A minibinder against dephospho-CoA kinase

An aspartate sits near the start of the target's C-terminal helix, its negative charge flanked by leucine, valine and isoleucine side chains. The target is dephospho-CoA kinase from the OM43 clade, and the binder is a 63-residue helical miniprotein. All structures and binding effects here come from computation, with nothing measured.

Target sequence: MLERKILIYGSIGSGKTTFSKEIFSGLPLFELDEINRNLIEPGNSGYIELKKIISAEYFDDDGHVNKKTLKVDLFNDNRLREKIENILHPLIFDELDKFIKGKDSYVVISPLVKTVLQKIKFDLKIKVVCNTNLQIKRVESRDNLEKNIIKKIIAYQENNYELVQPDFIFDSAGNLDVQLIKLKNIL

Starting binder: MSFEELLDNYFRRPFSREEMIRRLRSFSGFGGDDDDDDYESMSDEELRALVNERVLELQRAFS

Predicted complex (target, then binder):
């Protein structure tokens, strides 16, 4: 019975979500970034708690979290980041607990590895990478962020991976056929 | 569906003509070391057979 708990991780713009949805859509998928975005929508639990503790400057005129402004300051201000993480991580873990309950096979997709590894012993850990210039181009187009901020985010996330040993490294700009054949061989 | 079945299904999917040509061009430097546009003159059946041949060559190289 080959029941597998799979972690797919990589820094912003690495292509981890695209890779995961292309290859693993036949398994239950938990994407931490999507859950986080949902939690901070107006009226949801993450939003309510954030509104109590972070400055009004991080909310737009319609009351939505200004994700660009927050993301920039998050990577420049450790105290702000800790405040936000202390609110959001328990909420993300509650959603993860609900997702994994009763399941023996699934995929978790995350740019944040340490928190997920504390809860789940994965059978397979896949790191998704690509060259930094491609990452920057992808994120500039998607998030409308300045290059220097994107570089800081990548560096922060990659440092978080320093002690993690992947079972397989997937290059999202590389030959897909070759890499999938190699992945099949390590099973 | 198992993870192994998901990987096998990728190789069995019905690739479009454009995808088959793109994959063949990406195999350049592997066994079939021709980077040319003769693929554009092949039928879909010929392209599919050639893709399958190149995939088998890669599988043998990594076995």
């Amino acid at each position: 019975m080959l029941e597998r708990k799979i972690l797919i991780y990589g820094s912003i713009g690495s292509g981890k979500t695209t890779f995961s949805k292309e290859i693993f859509s036949g398994l239950p998928l938990f994407e931490l970034d999507e859950i986080n975005r949902n939690l901070i929508e107006p009226g949801n639990s993450g939003y309510i708690e954030l509104k109590k503790i972070i400055s009004a400057e991080y909310f737009d005129d319609d009351g939505h979290v200004n994700k660009k402004t927050l993301k920039v300051d998050l990577f420049n201000d450790n105290r702000l980041r800790e405040k936000i993480e202390n609110i959001l991580h328990p909420l993300i873990f509650d959603e993860l607990d609900k997702f994994i309950k009763g399941k023996d096979s699934y995929v978790v997709i995350s740019p944040l590895v340490k928190t997920v590894l504390q809860k789940i012993k994965f059978d397979l850990k896949i790191k998704v990478v690509c060259n930094t210039n491609l990452q920057i181009k992808r994120v500039e187009s998607r998030d409308n962020l300045e290059k220097n901020i994107i570089k800081k985010i990548i560096a922060y996330q990659e440092n978080n991976y320093e002690l993690v040993q992947p079972d397989f490294i997937f290059d999202s700009a590389g030959n897909l056929d070759v890499q999938l054949i190699k992945l099949k061989n390590i099973l | 569906m198992s993870f192994e079945e998901l990987l096998d299904n990728y190789f069995r999917r019905p690739f479009s003509r454009e995808e088959m040509i793109r994959r063949l061009r990406s195999f350049s430097g592997f066994g079939g070391d021709d980077d040319d546009d003769d693929y554009e003159s092949m039928s879909d059946e010929e392209l599919r057979a050639l893709v399958n041949e190149r995939v088998l060559e890669l599988q043998r190289a990594f076995s």

The binder's first helix lies against the target's C-terminal helix and the stretch from Ile23 to Leu27. Its second helix meets target Asn175 and Asp177, and its third covers Val178 and Ile181. Each variant is compared with the working design, which it replaces only if predicted to be better.

The first variant is Leu7→Ile + Phe30→Tyr. Binder Leu7 rests on target Leu183 and Lys184, while Phe30 grazes Val178. The modelled interface improves greatly, and this becomes the working design. Ile7 adds target Leu180, whereas Tyr30 makes no steady contact and binder Phe3 leaves Phe24 and Leu183. The branched isoleucine may fit this hydrophobic surface better, though the swaps are not tested apart.

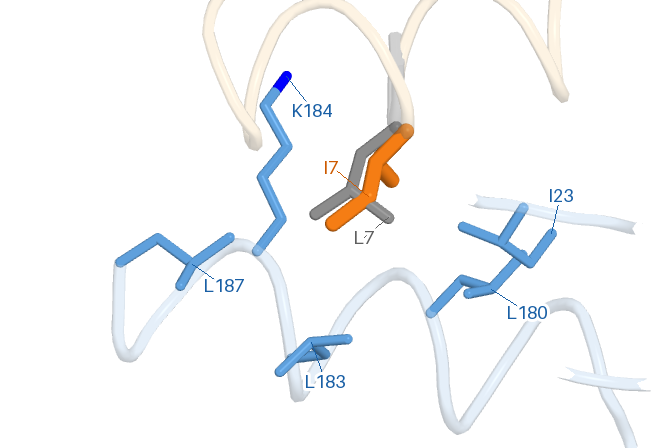
Leu7→Ile near target Leu180, Leu183 and Lys184, with the old side chain gray, the new one orange and target residues blue. In every panel, a dashed line is a polar contact in that particular model; the text counts only contacts that most of the models share.

Arg23→Asn + Gln59→Ala alters a salt bridge partner of target Asp177 and a side chain lying on Ile181. The pair is predicted to be very harmful, leaving no reliable placement for the binder. Asparagine lacks arginine's charge and reach, and alanine offers little surface, so either could be responsible.

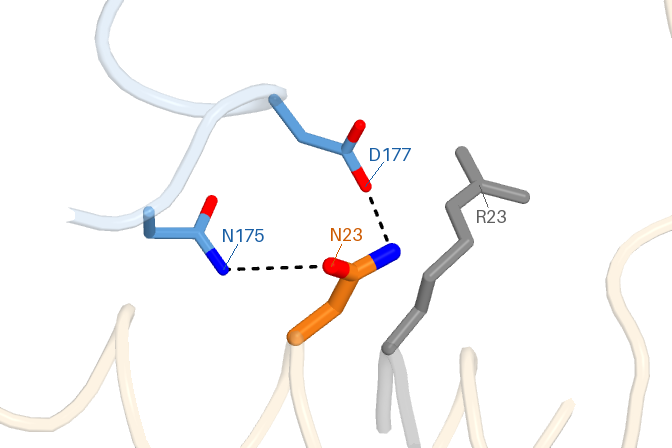
Arg23→Asn beside target Asn175 and Asp177.

In Phe3→Gln + Tyr10→Phe, the old Phe3 touches target Arg4, Ile6, Leu27 and Leu187, and Tyr10 covers Ile23, Leu176 and Leu180 while hydrogen bonding to Asp177. Binding is predicted to be severely impaired, and the binder's position becomes uncertain. A polar amide on a greasy patch and a missing hydroxyl are both plausible costs.

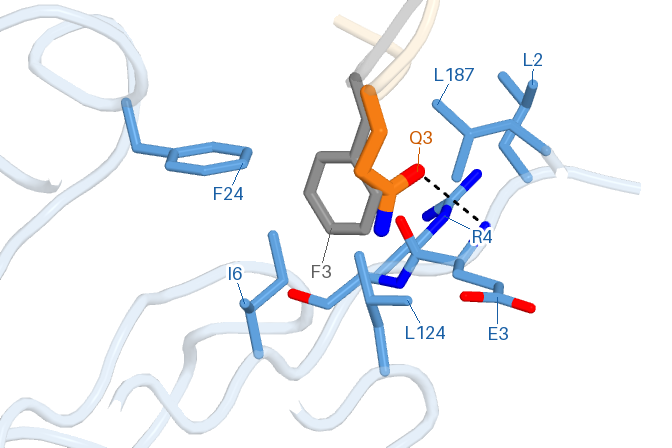
Phe3→Gln among target Arg4, Ile6, Phe24 and Leu187.

Phe3→Leu + Gln59→Glu changes that same phenylalanine, along with the glutamine on target Ile181. This is predicted to be helpful, and both swaps are kept. Leu3 keeps target Leu187 and trades its other contacts for Phe24 and Leu183, while Glu59 stays on Ile181. A smaller hydrophobic side chain may settle more easily here.

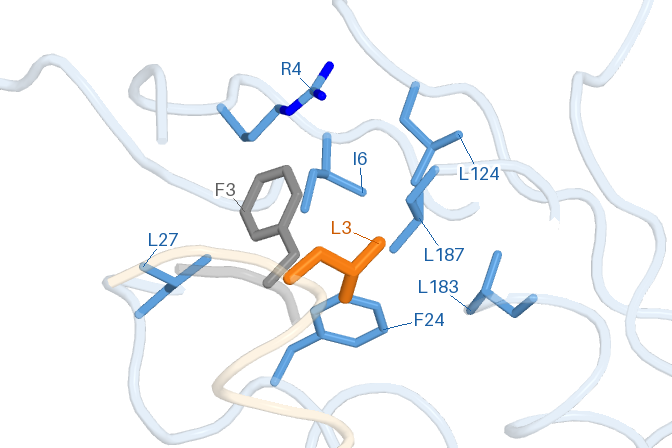
Phe3→Leu among target Phe24, Leu183 and Leu187.

Next comes Leu3→Tyr + Glu4→Asp, where Leu3 contacts target Phe24, Leu183 and Leu187, and Glu4 leans on Leu187. The modelled interface deteriorates. Tyr3 points toward target Arg4, Ile6 and Leu124, much as phenylalanine did, Asp4 moves to Lys184, and binder Tyr10 loses its hydrogen bond to Asp177. The larger ring may be nudging the whole helix.

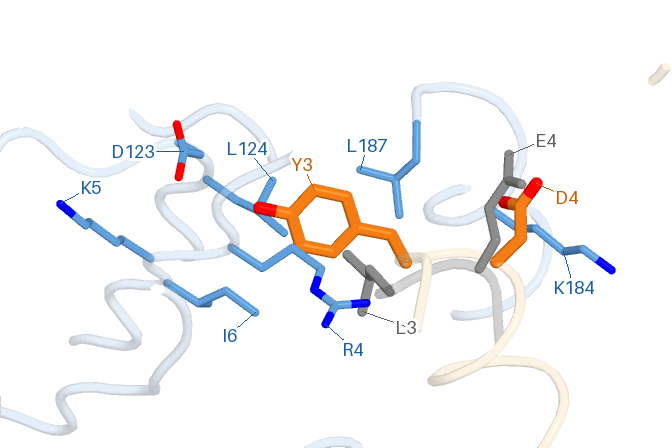
Leu3→Tyr + Glu4→Asp near target Arg4, Ile6, Leu124, Lys184 and Leu187.

Leu6→Ile + Ile7→Gln concerns two neighbors, Leu6 on target Phe24, Gly26 and Leu27, and Ile7 on Leu180, Leu183 and Lys184. The swaps are predicted to impair binding badly, and no convincing complex forms. Glutamine probably suits the target's leucines poorly, although the altered shape at position 6 could contribute.

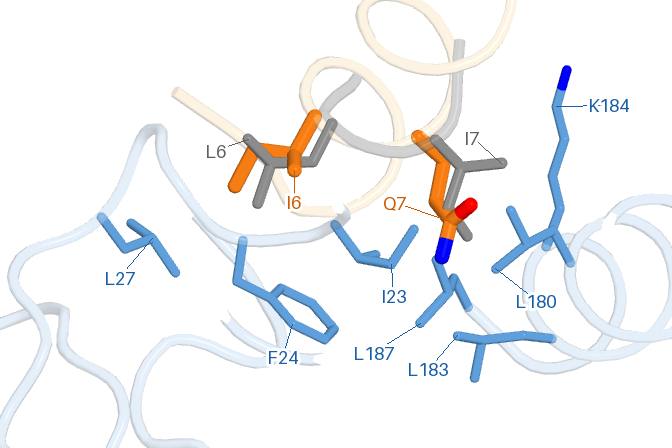
Leu6→Ile + Ile7→Gln facing target Phe24, Leu27, Leu180 and Leu183.

With Arg13→Ala + Ser26→Ala, the residues in question are an arginine holding target Glu22 by a salt bridge and a backbone hydrogen bond, and a serine hydrogen bonded twice to Asn175. The variant is predicted to be harmful. Ala13 has no lasting contact and Ala26 keeps only the backbone bond, so the lost polar links probably account for it.

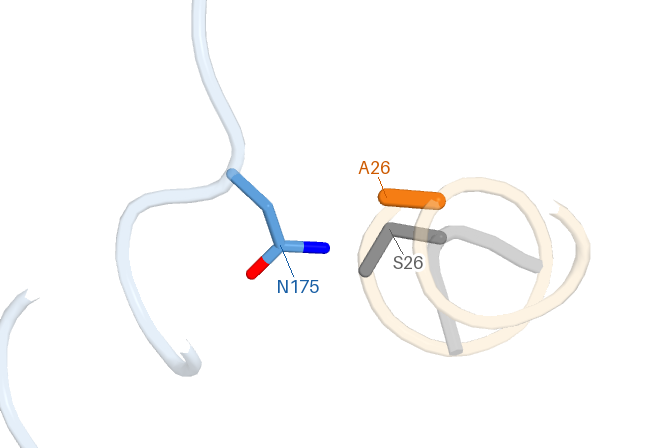
Ser26→Ala beside target Asn175.

Tyr10→Phe + Val55→Leu changes the tyrosine bonded to target Asp177 and a valine that just brushes Asp177 and Ile181. The modelled interface deteriorates sharply. Phe10 retains target Ile23, Leu176 and Leu180 and adds Glu22, but cannot make the hydrogen bond, and Leu55 now presses on Asp177. The aspartate has traded a polar partner for a greasy neighbor, which is probably costly.

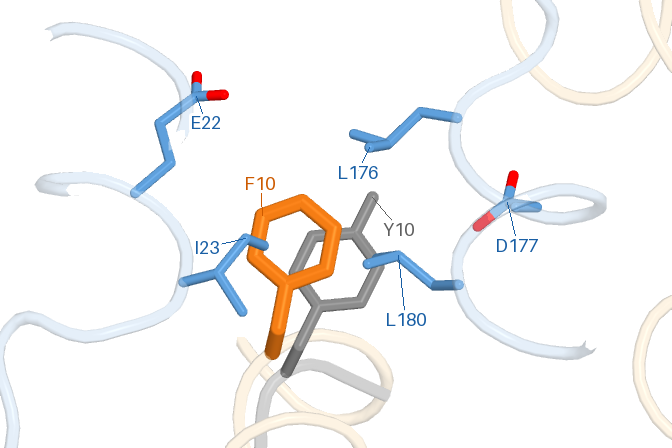
Tyr10→Phe among target Glu22, Ile23, Leu176, Asp177 and Leu180.

Tyr10→Asn + Arg13→Tyr replaces the same tyrosine and the arginine paired with target Glu22. A large impairment of binding is predicted, with no dependable docking arrangement. Asparagine is likely too small to cover the ring's patch, and tyrosine cannot form arginine's salt bridge.

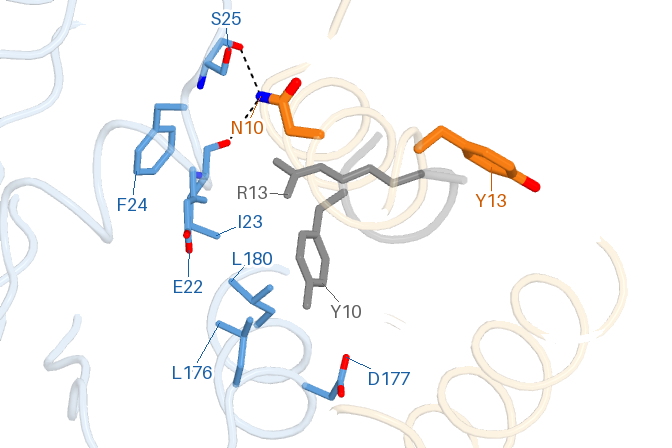
Tyr10→Asn + Arg13→Tyr near target Glu22, Ile23, Asp177 and Leu180.

In Phe27→Tyr + Asp37→Val, the binder's Phe27 lies against target Asp177, and its loop residue Asp37 has no regular target contact. The pair is predicted to improve binding and enters the working design. Tyr27 keeps the packing and adds a hydrogen bond to Asp177, the likeliest source of the gain since Val37 stays clear of the target. Binder Glu59 also gains a salt bridge to Lys184, while Leu58 leaves Val178.

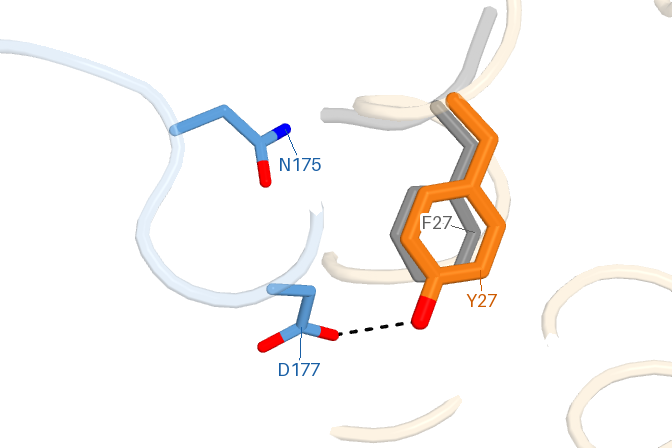
Phe27→Tyr beside target Asn175 and Asp177.

Glu59→Asp + Phe62→Leu falls on the third helix. Glu59 touches target Ile181 and pairs with Lys184, while Phe62 covers Val178, Ile181 and Lys182 and makes a backbone hydrogen bond with Asn185. The change is predicted to be harmless but brings no gain, so it is not kept. Leu62 preserves those contacts, Asp59 loses the salt bridge, and binder Leu58 regains Val178. Neither the ring nor that bridge seems essential.

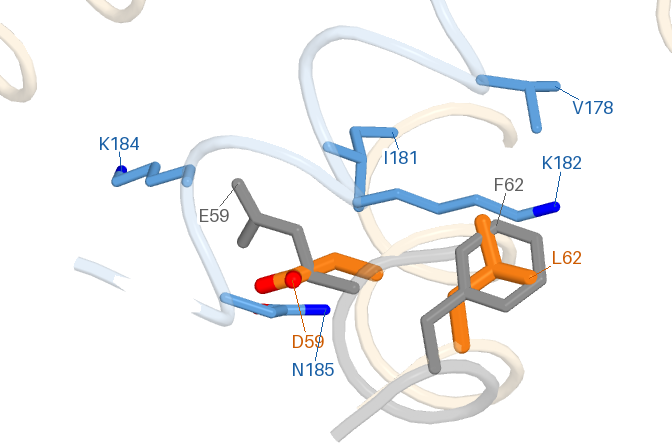
Glu59→Asp + Phe62→Leu along target Val178, Ile181, Lys182, Lys184 and Asn185.

Glu4→Gln + Ser26→Gln involves the glutamate on target Leu187 and the serine bonded to Asn175. Predicted binding is impaired. Gln4 shifts to target Lys184, and Gln26, like alanine earlier, keeps only the backbone bond. Serine's short hydroxyl may be the right length for Asn175, though the lost charge at position 4 could also matter.

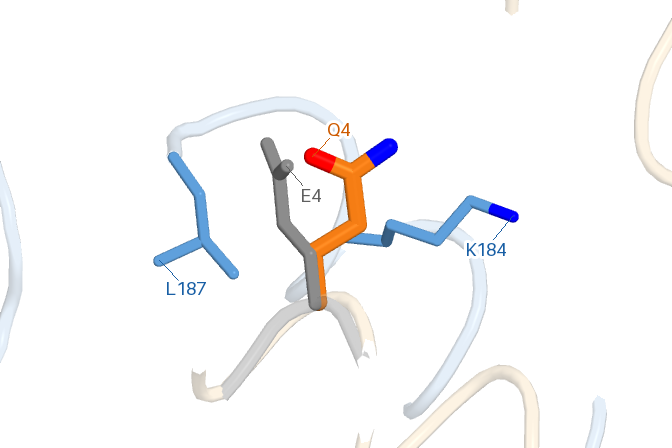
Glu4→Gln near target Lys184 and Leu187.

Glu4→Asp + Phe11→Gln takes that glutamate again, plus a ring spanning target Asp177, Leu180 and Ile181. This is predicted to be strongly harmful. Asp4 hardly reaches the target, and Gln11 keeps Leu180 and bonds to the Asp177 backbone but gives up Ile181. Binder Tyr10 also loses its bond to Asp177. One new hydrogen bond apparently cannot make up for these losses.

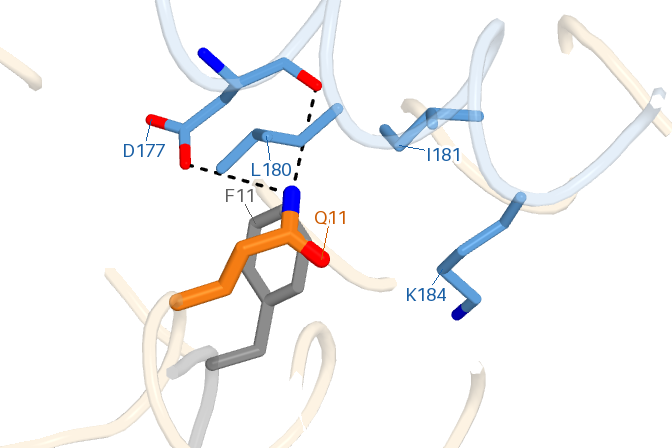
Phe11→Gln among target Asp177, Leu180, Ile181 and Lys184.

Tyr10→Lys + Phe62→Tyr changes the rings on target Ile23, Leu176, Asp177 and Leu180, and on Val178, Ile181 and Lys182, respectively. The modelled interface deteriorates greatly. Lys10 forms a salt bridge with target Glu22 but abandons Leu176 and Asp177, and binder Arg13 loses its bond to the Glu22 backbone. Tyr62 drops Ile181. The lysine seems to serve a residue that already has a partner, at the expense of more useful contacts.

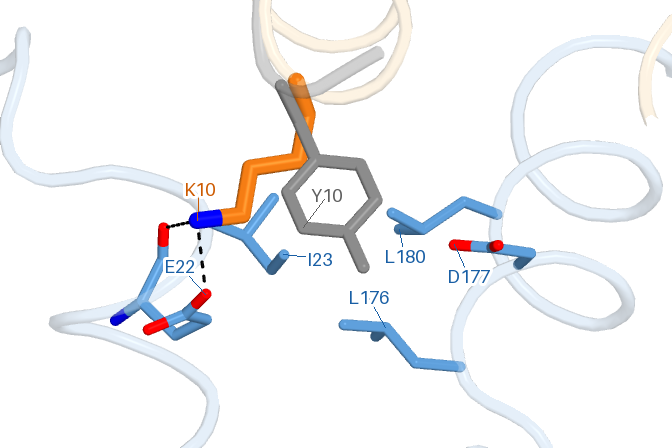
Tyr10→Lys among target Glu22, Ile23, Leu176, Asp177 and Leu180.

Phe11→Val + Phe62→Leu replaces the two phenylalanines that share target Ile181. The variant is predicted to be very harmful. Val11 reaches only target Leu180, binder Tyr10 bonds to Glu22 instead of Asp177, and binder Leu6 slips off Phe24 and Gly26. Leu62 keeps its contacts and was tolerated earlier, so the small valine is the probable cause.

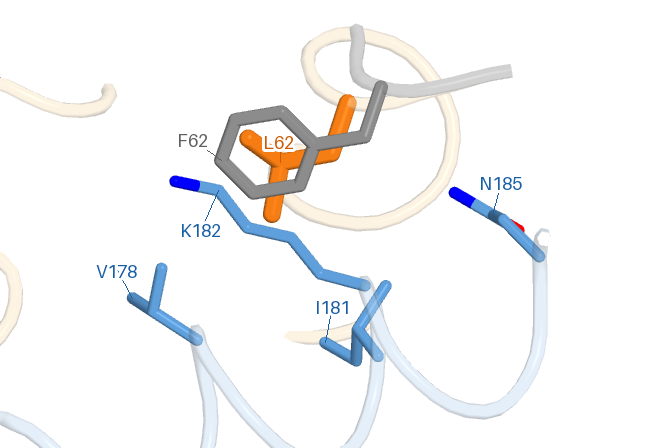
Phe62→Leu along target Val178, Ile181, Lys182 and Asn185.

Pro14→Asp + Ala61→Lys changes a loop residue and a third-helix residue, neither in steady contact with the target. The modelled interface improves, and both are kept. The new side chains make no steady contact either, while binder Leu58 returns to Val178 and Glu59 loses its bridge to Lys184. These contacts do not explain the gain.

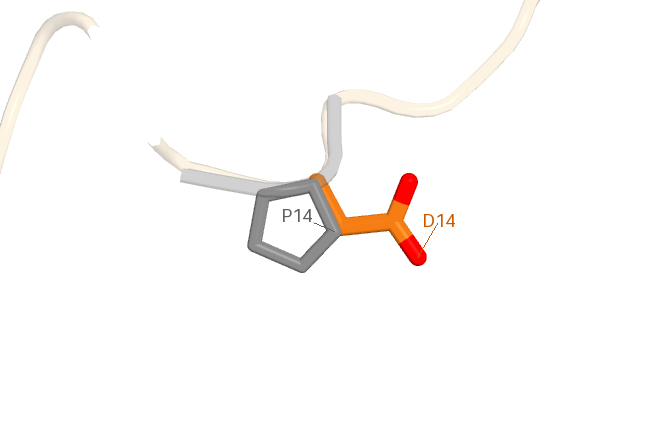
Pro14→Asp, with no target residue close enough to be drawn.

That variant is the best overall, with a confidently modelled interface and predicted binding far better than the start. It carries Phe3→Leu + Leu7→Ile + Pro14→Asp + Phe27→Tyr + Phe30→Tyr + Asp37→Val + Gln59→Glu + Ala61→Lys, and its Tyr30 now rests on target Asn175 and Val178.

Final binder: MSLEELIDNYFRRDFSREEMIRRLRSYSGYGGDDDDVDYESMSDEELRALVNERVLELERKFS

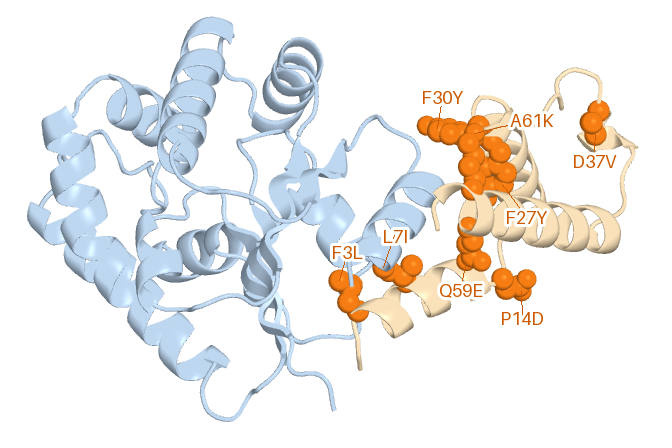
The final complex, with the target pale blue, the binder pale orange and side chains differing from the start as orange spheres.

The predictions favor a binder that surrounds target Asp177 with polar partners: tyrosines at binder positions 10 and 27 and arginine at 23. Around these they favor hydrophobic cover, with Leu3 and Leu6 on target Phe24, Ile7 on Leu180 and Leu183, and a large ring at 11 spanning Leu180 and Ile181. Binder position 62 accepts phenylalanine or leucine over target Val178 and Ile181. At the edges, Arg13 suits target Glu22 and Ser26 suits Asn175.

Since the swaps come in pairs, single assignments remain inferences. Still, the predictions argue against glutamine at binder positions 3, 7 or 11, tyrosine at 3, a small side chain at 11, and replacing Glu4 or Ser26. Most consistently, they argue against replacing Tyr10, which both covers hydrophobic surface and hydrogen bonds to the target's aspartate.